User: The nucleoid-associated protein llmg_0128, from Lactococcus lactis subsp. cremoris, presents helices that mix greasy and polar side chains, plus a nonpolar tail. How does a minibinder cover the greasy parts without stranding polar groups away from water?

Target: MMNMQSMMKQAQKLQKQMQVSQEEIANTTFVGKSAQDLVTVEFSGDRTLKSLNINPDVIDPEDPETLQDMVTDAVNDALSQIEKVTEQKLGKFTKGLPF

Starting binder: SKEEADRLILTLLMVNGLVPVVIEAGLKDSAKLMQVFIDAAEKAISNAEKYLKDNDNDDMKAAIKALKKDLKKLKKIHEKRKKIEAAAKKANNQ

A model of the two together, with the target as the first chain:
Amino acid sequence: MMNMQSMMKQAQKLQKQMQVSQEEIANTTFVGKSAQDLVTVEFSGDRTLKSLNINPDVIDPEDPETLQDMVTDAVNDALSQIEKVTEQKLGKFTKGLPF
Amino acid sequence: SKEEADRLILTLLMVNGLVPVVIEAGLKDSAKLMQVFIDAAEKAISNAEKYLKDNDNDDMKAAIKALKKDLKKLKKIHEKRKKIEAAAKKANNQ
Repeated sequence: MMNMQSMMKQAQKLQKQMQVSQEEIANTTFVGKSAQDLVTVEFSGDRTLKSLNINPDVIDPEDPETLQDMVTDAVNDALSQIEKVTEQKLGKFTKGLPF
Repeated sequence: SKEEADRLILTLLMVNGLVPVVIEAGLKDSAKLMQVFIDAAEKAISNAEKYLKDNDNDDMKAAIKALKKDLKKLKKIHEKRKKIEAAAKKANNQ
């Protein structure tokens, strides 16, 4: 026989499991890349930029916009990955509910 | 049946237990996650309210009330975030 105390304990366990999963994502490194890998970035899942690498071949004082676009693309790529992984890993906790 | 009532109550409690984590994750990462969770919470409430039409259960009524209170808070946060994102997108259009 299941009682309210047992049900609340199960709910607390699920909450903790989801919280742990969110913390794991926050500690994961995500690599974002521009076209041809000429600019790469590393973000943690908490959206902290950890590193930026720029291939010197894209450094051109006569054309700063190309570098700006590639950095933007690499950053957006990393942020998109974080969003997708978060939706996939945390979204499954709603699918595991006993409907 | 008692088994059905227990499952409905458990679902309501589990969904309500996830609200704080969804708020934190959804504020940082994903409006889509918040919407999926809101939909799951509304389904849990709807299923429980259907059961209550033919079956009285005080624990289930209390669980519905608690989830509705927390869900109202989550929906306010979700709508506020969507407005901020829409304004930011409009400001960033070339």

Expert: Every structure here is a computed model of target and binder, and every outcome is a prediction rather than a measurement. The binder's first helix lies along the target from Met1 to Gln19 and also meets its tail, Leu97 to Phe99. The following binder loop and second helix face target Arg47 and the stretch from Thr86 onward. The baseline is always the best design so far.

User: If the binder carried F37Y+A44I+D59S, would binding get stronger?

Expert: No, it is predicted to weaken greatly. In the baseline, binder Phe37, Ala44 and Asp59 rest against target Thr94, Phe99 and Met4, respectively. The edited binder cannot be placed reliably, so no single edit can be blamed.

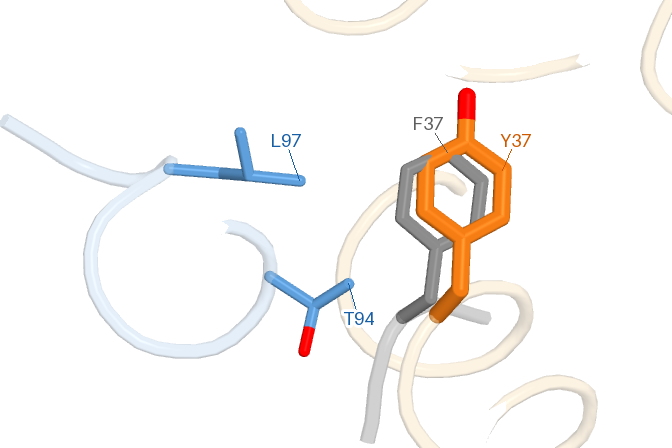
F37Y near target Thr94 and Leu97, with the old side chain gray, the new one orange and target residues blue. Throughout, dashed lines are the polar contacts of just the one model drawn; a bond that most other predictions lack is treated as absent in the text.

User: If L33M were made, would binding suffer?

Expert: Yes, predicted binding suffers badly. Leu33, on the binder's second helix, lies against target Leu90. Branched leucine may fit there better than flexible methionine, but the new complex is too uncertain to show why.

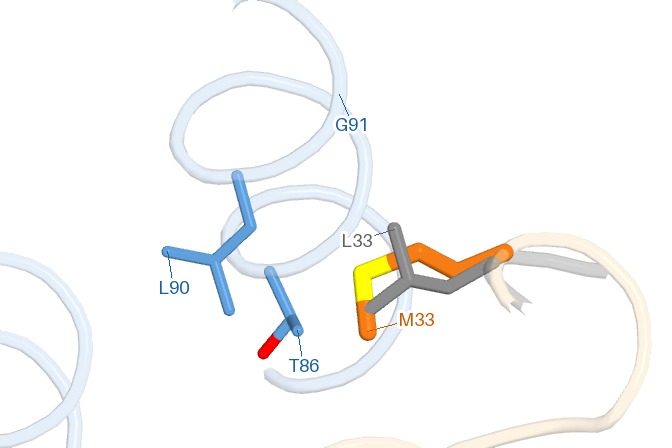
L33M beside target Thr86, Leu90 and Gly91.

User: Is the K2E+T11G+G17A design a stronger binder than the baseline?

Expert: Yes, it is predicted to be stronger, and it becomes the baseline. All three edits lie in the first helix. Binder Glu2 touches target Met1 as lysine did. Binder Gly11 gives up threonine's packing on the target's tail and its hydrogen bond to the Pro98 backbone. Binder Ala17 keeps a backbone hydrogen bond to target Gln15 and adds contact with target Ala11. Its methyl group may fill a gap and steady the helix, though its contribution is not isolated.

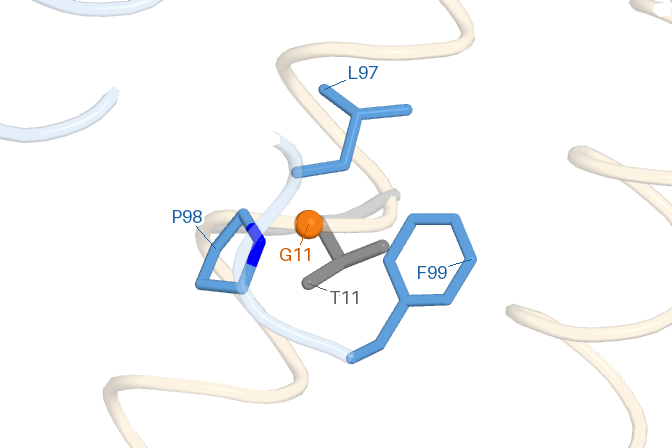
T11G beside target Leu97, Pro98 and Phe99.

User: Tell me whether V36Y improves affinity.

Expert: No, computed affinity drops. Val36, on the binder's second helix, sits against target Thr94, which tyrosine hardly reaches. Neighboring binder Phe37 also loses target Met18 and Leu90, suggesting that the large ring disturbs the local fit.

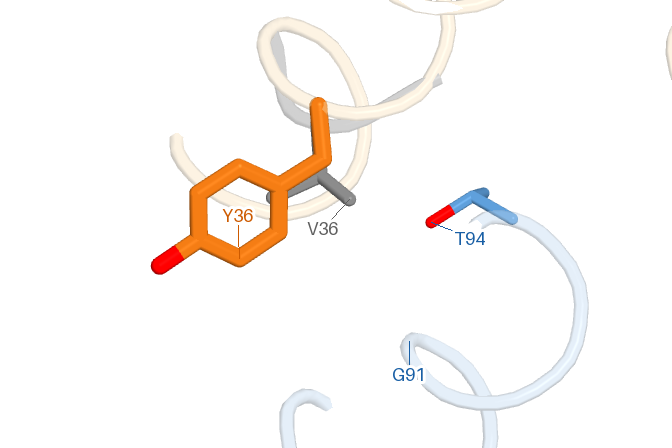
V36Y near target Gly91 and Thr94.

User: In what direction, if any, would K28R move binding?

Expert: Predicted binding stays put, and so does the baseline. This binder loop residue hydrogen-bonds to target Arg47 through its backbone, whichever side chain it carries. Arginine adds a bond to the backbone of target Asp46, with no evident benefit.

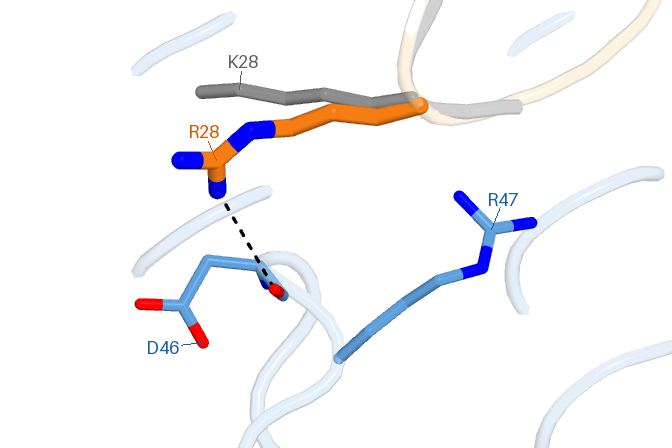
K28R beside target Asp46 and Arg47.

User: If the binder carried R7K+E24I+D59L, would it bind more strongly?

Expert: No, it is expected to bind far more weakly. Binder Lys7 still touches target Pro98 but lacks arginine's hydrogen bond to its backbone. Binder Ile24 only grazes target Gln22, and binder Leu59 meets target Met4, much as before. Elsewhere, binder Phe37 loses target Met18, Leu90 and Thr94, so the damage may extend beyond the edited sites.

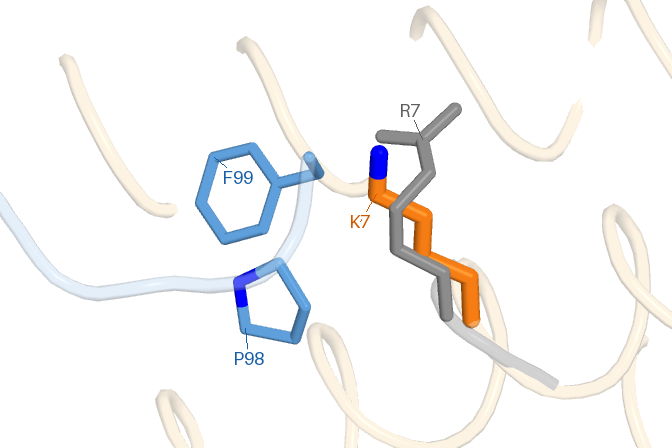
R7K near target Pro98 and Phe99.

User: Would binding suffer with R7E alone?

Expert: Yes, modelled binding suffers. Arg7, on the binder's first helix, lies against target Pro98 and donates a hydrogen bond to its backbone. Glutamate cannot donate that bond and scarcely reaches the proline, which probably loosens the hold on the tail.

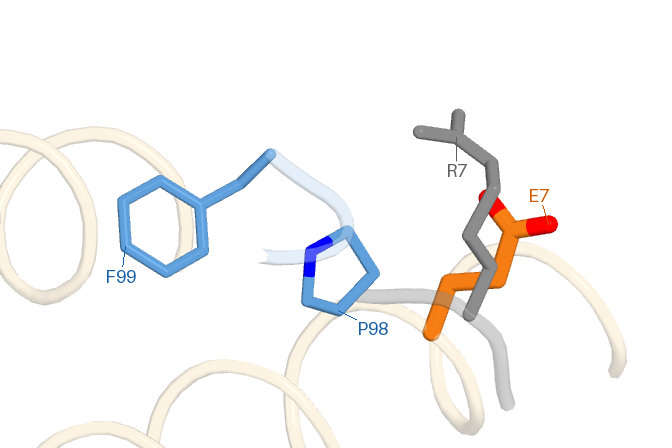
R7E near target Pro98 and Phe99.

User: Is V22H+L33D+D59I a stronger binder than the baseline?

Expert: No, it is predicted to be much weaker. Binder His22 gains contact with target Met18, and binder Ile59 keeps target Met4. However, binder Asp33 trades leucine's packing against target Glu87 and Leu90 for a negative charge beside that glutamate. Repulsion and lost packing are plausible causes, though the other edits may contribute.

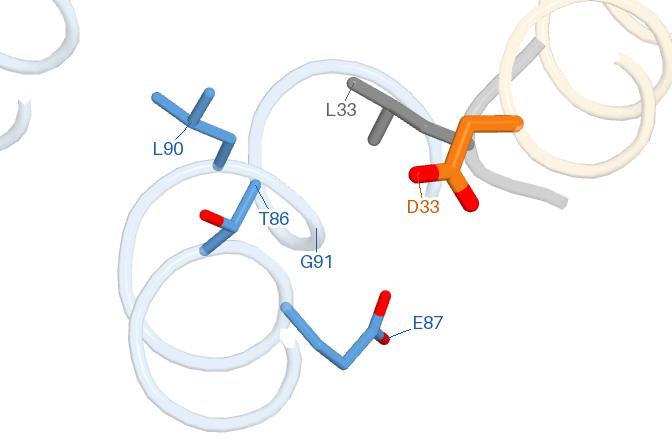
L33D among target Thr86, Glu87 and Leu90.

User: Does K28E improve affinity?

Expert: No, predicted affinity is steady, and the edit is not kept. Binder Glu28 retains the backbone hydrogen bond to target Arg47. With lysine, arginine and glutamate faring alike, charge seems to matter little here.

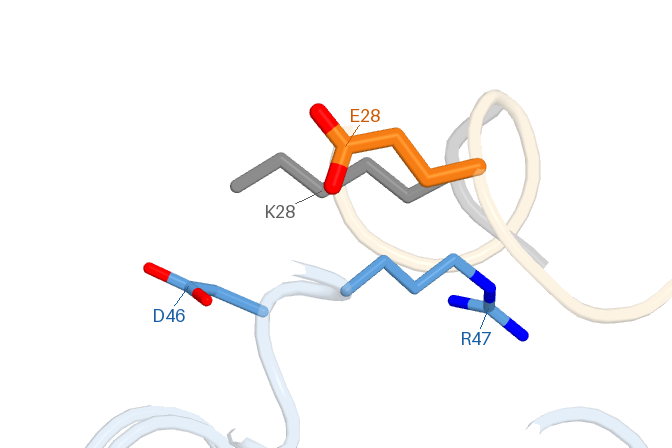
K28E beside target Asp46 and Arg47.

User: Which way, if any, would G11K+K32E+A40Q move binding?

Expert: Sharply downward, by prediction. Binder Lys11 reaches target Leu97 and Phe99, where glycine made little contact. Binder Glu32 loses lysine's packing and salt bridge with target Glu87. Binder Gln40 exchanges alanine's contact with target Thr94 for Lys95 and Gly96. Meanwhile binder Arg7, Leu10 and Met14 all stop packing against target Pro98, so the new contacts may come at the price of displacing the tail.

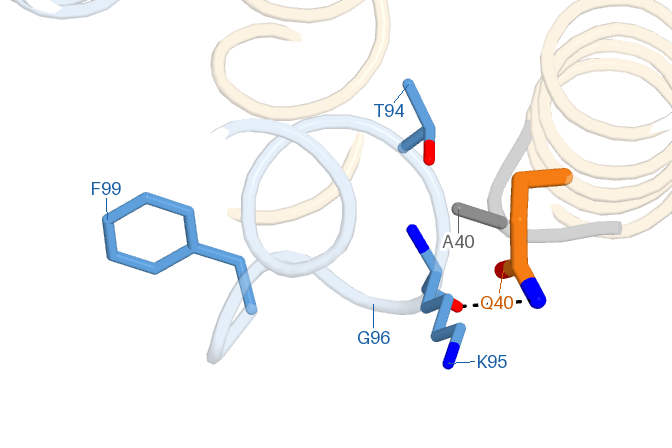
A40Q near target Thr94, Lys95, Gly96 and Phe99.

User: With V22Y+K32Y+A40G, would binding get stronger?

Expert: No, computed binding weakens greatly. Binder Tyr22 improves on valine's faint contact with target Met18 and hydrogen-bonds to target Thr94. But binder Tyr32 largely lets go of target Glu87, and binder Gly40 loses alanine's packing on target Thr94. Glycine may also destabilize the second helix, but these effects cannot be separated.

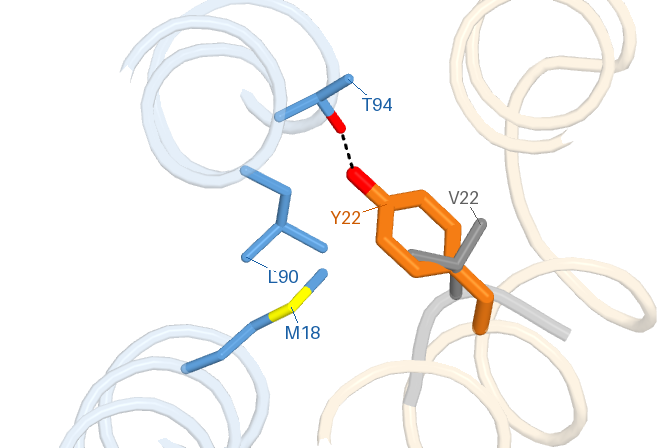
V22Y among target Met18, Leu90 and Thr94.

User: If L8F+L10F+E24W were made, would binding suffer?

Expert: Yes, it is predicted to suffer severely. Binder Phe8 remains at the fringe of the tail, binder Phe10 keeps leucine's contacts with target Met7, Gln10 and Pro98, and binder Trp24 gains packing on target Gln22. Binder Met14 loses target Gln10, and binder Val15 loses target Leu97. Crowding along the first helix is possible, but the contacts do not explain so large a drop.

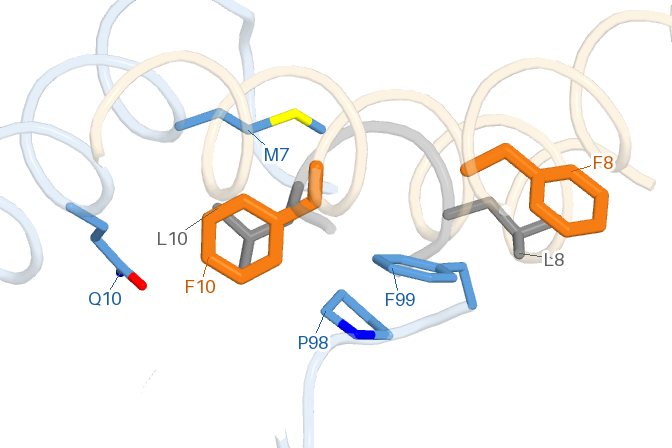
L10F and L8F with target Met7, Gln10, Pro98 and Phe99.

User: Is L13R+V36A+N57S stronger than the baseline?

Expert: No, it is predicted to be far weaker. In the baseline, binder Leu13 nestles against target Met4 and Met7, binder Val36 meets target Thr94, and binder Asn57 has no lasting contact. No dependable arrangement emerges for this design. A charge among methionines is a reasonable suspect, as is the smaller side chain at binder position 36.

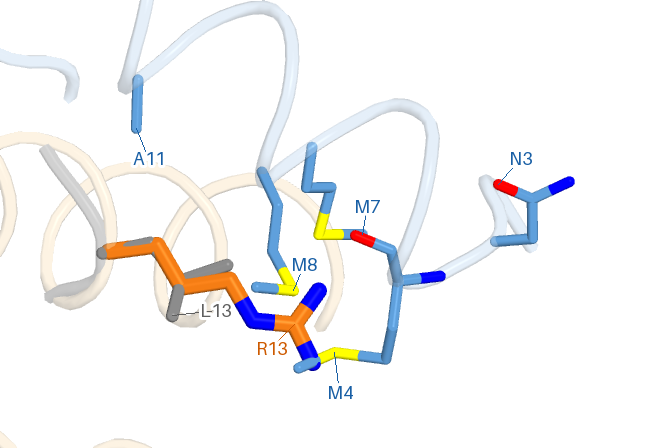
L13R, laid onto the baseline's pose, near target Met4, Met7 and Met8.

User: Tell me whether D29Q+A63V+A87K improves affinity.

Expert: No, expected affinity is about the same, and the baseline stands. In the binder's loop, Gln29 gives up aspartate's salt bridge to target Arg47 and contact with target Thr86. On the binder's third helix, Val63 only brushes target Met4, while Lys87 makes no lasting contact. The salt bridge appears dispensable, unless the other edits compensate.

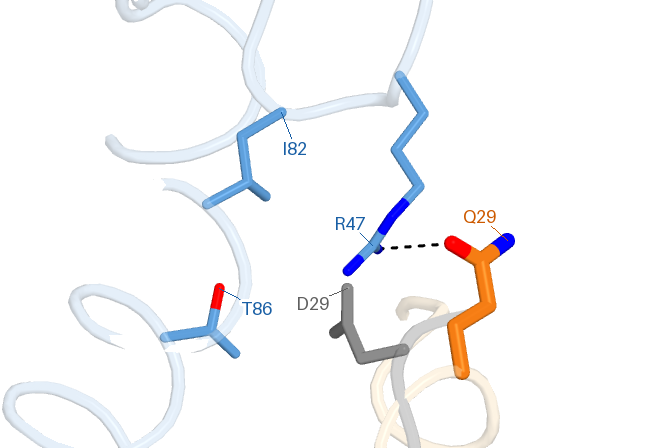
D29Q near target Arg47, Ile82 and Thr86.

User: In what direction, if any, would D29Y move binding?

Expert: Upward, by prediction, and this design becomes the baseline. Binder Tyr29 gives up the salt bridge to target Arg47, but keeps target Thr86, adds packing on Leu90 and hydrogen-bonds to Gln22. Its ring and hydroxyl seem to suit this mixed surface. The glutamine design brought no gain, which suggests that removing the charge is not enough.

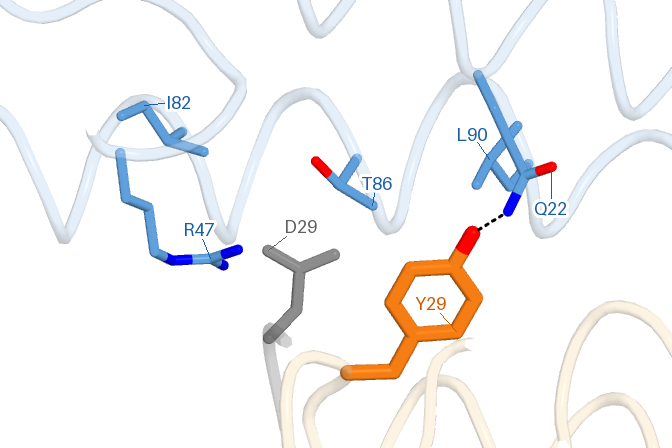
D29Y among target Gln22, Arg47, Thr86 and Leu90.

User: If the binder carried M14A, would binding get stronger?

Expert: No, modelled binding weakens greatly. Met14, on the binder's first helix, spans target Gln10, Ala11, Leu14, Leu97 and Pro98. Alanine makes only glancing contact, so the long, pliable side chain probably serves to join the target's helix and tail. Binder Tyr29 also loses target Gln22 and Leu90.

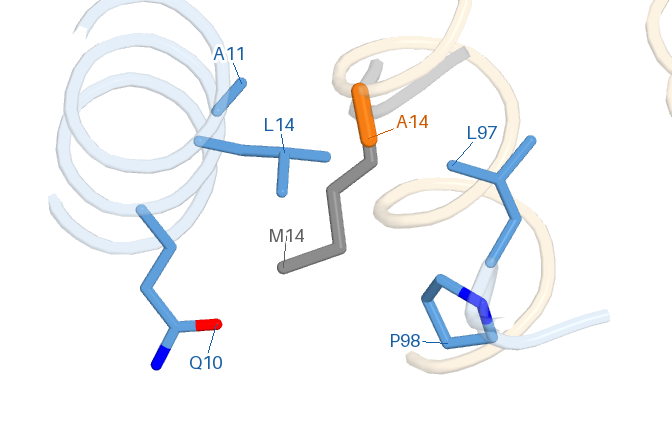
M14A among target Gln10, Ala11, Leu14, Leu97 and Pro98.

User: Which design is best overall?

Expert: The one carrying K2E+T11G+G17A+D29Y, which is predicted to bind far better than the starting binder.

Its sequence: SEEEADRLILGLLMVNALVPVVIEAGLKYSAKLMQVFIDAAEKAISNAEKYLKDNDNDDMKAAIKALKKDLKKLKKIHEKRKKIEAAAKKANNQ

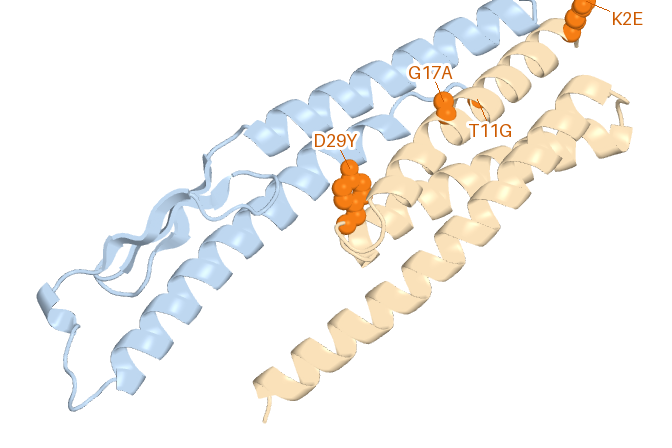
The whole final complex, with the target pale blue, the binder pale orange and side chains that differ from the start as orange spheres.

User: What does this target want from a binder?

Expert: The predictions favor a nonpolar face on the binder's first helix, with Leu10 and Leu13 against target Met7 and a long Met14 reaching both helix and tail. They also favor binder Arg7 as a hydrogen-bond donor to target Pro98. Small residues at binder positions 11 and 17 are supported only as a set with Glu2.

Around target Thr86, Leu90 and Thr94, they favor binder Tyr29 for packing and hydrogen bonding, a branched Leu33, a compact Val36 and undisturbed packing by Phe37. Charge is flexible at binder position 28, and the best design does without the salt bridges to target Arg47 and Glu87.

They disfavor shortening binder Met14 to alanine, or placing glutamate at 7, methionine at 33 or tyrosine at 36. Less certainly, because the edits come in groups, they disfavor charge at binder positions 13 or 33 and extra aromatic bulk along the first helix.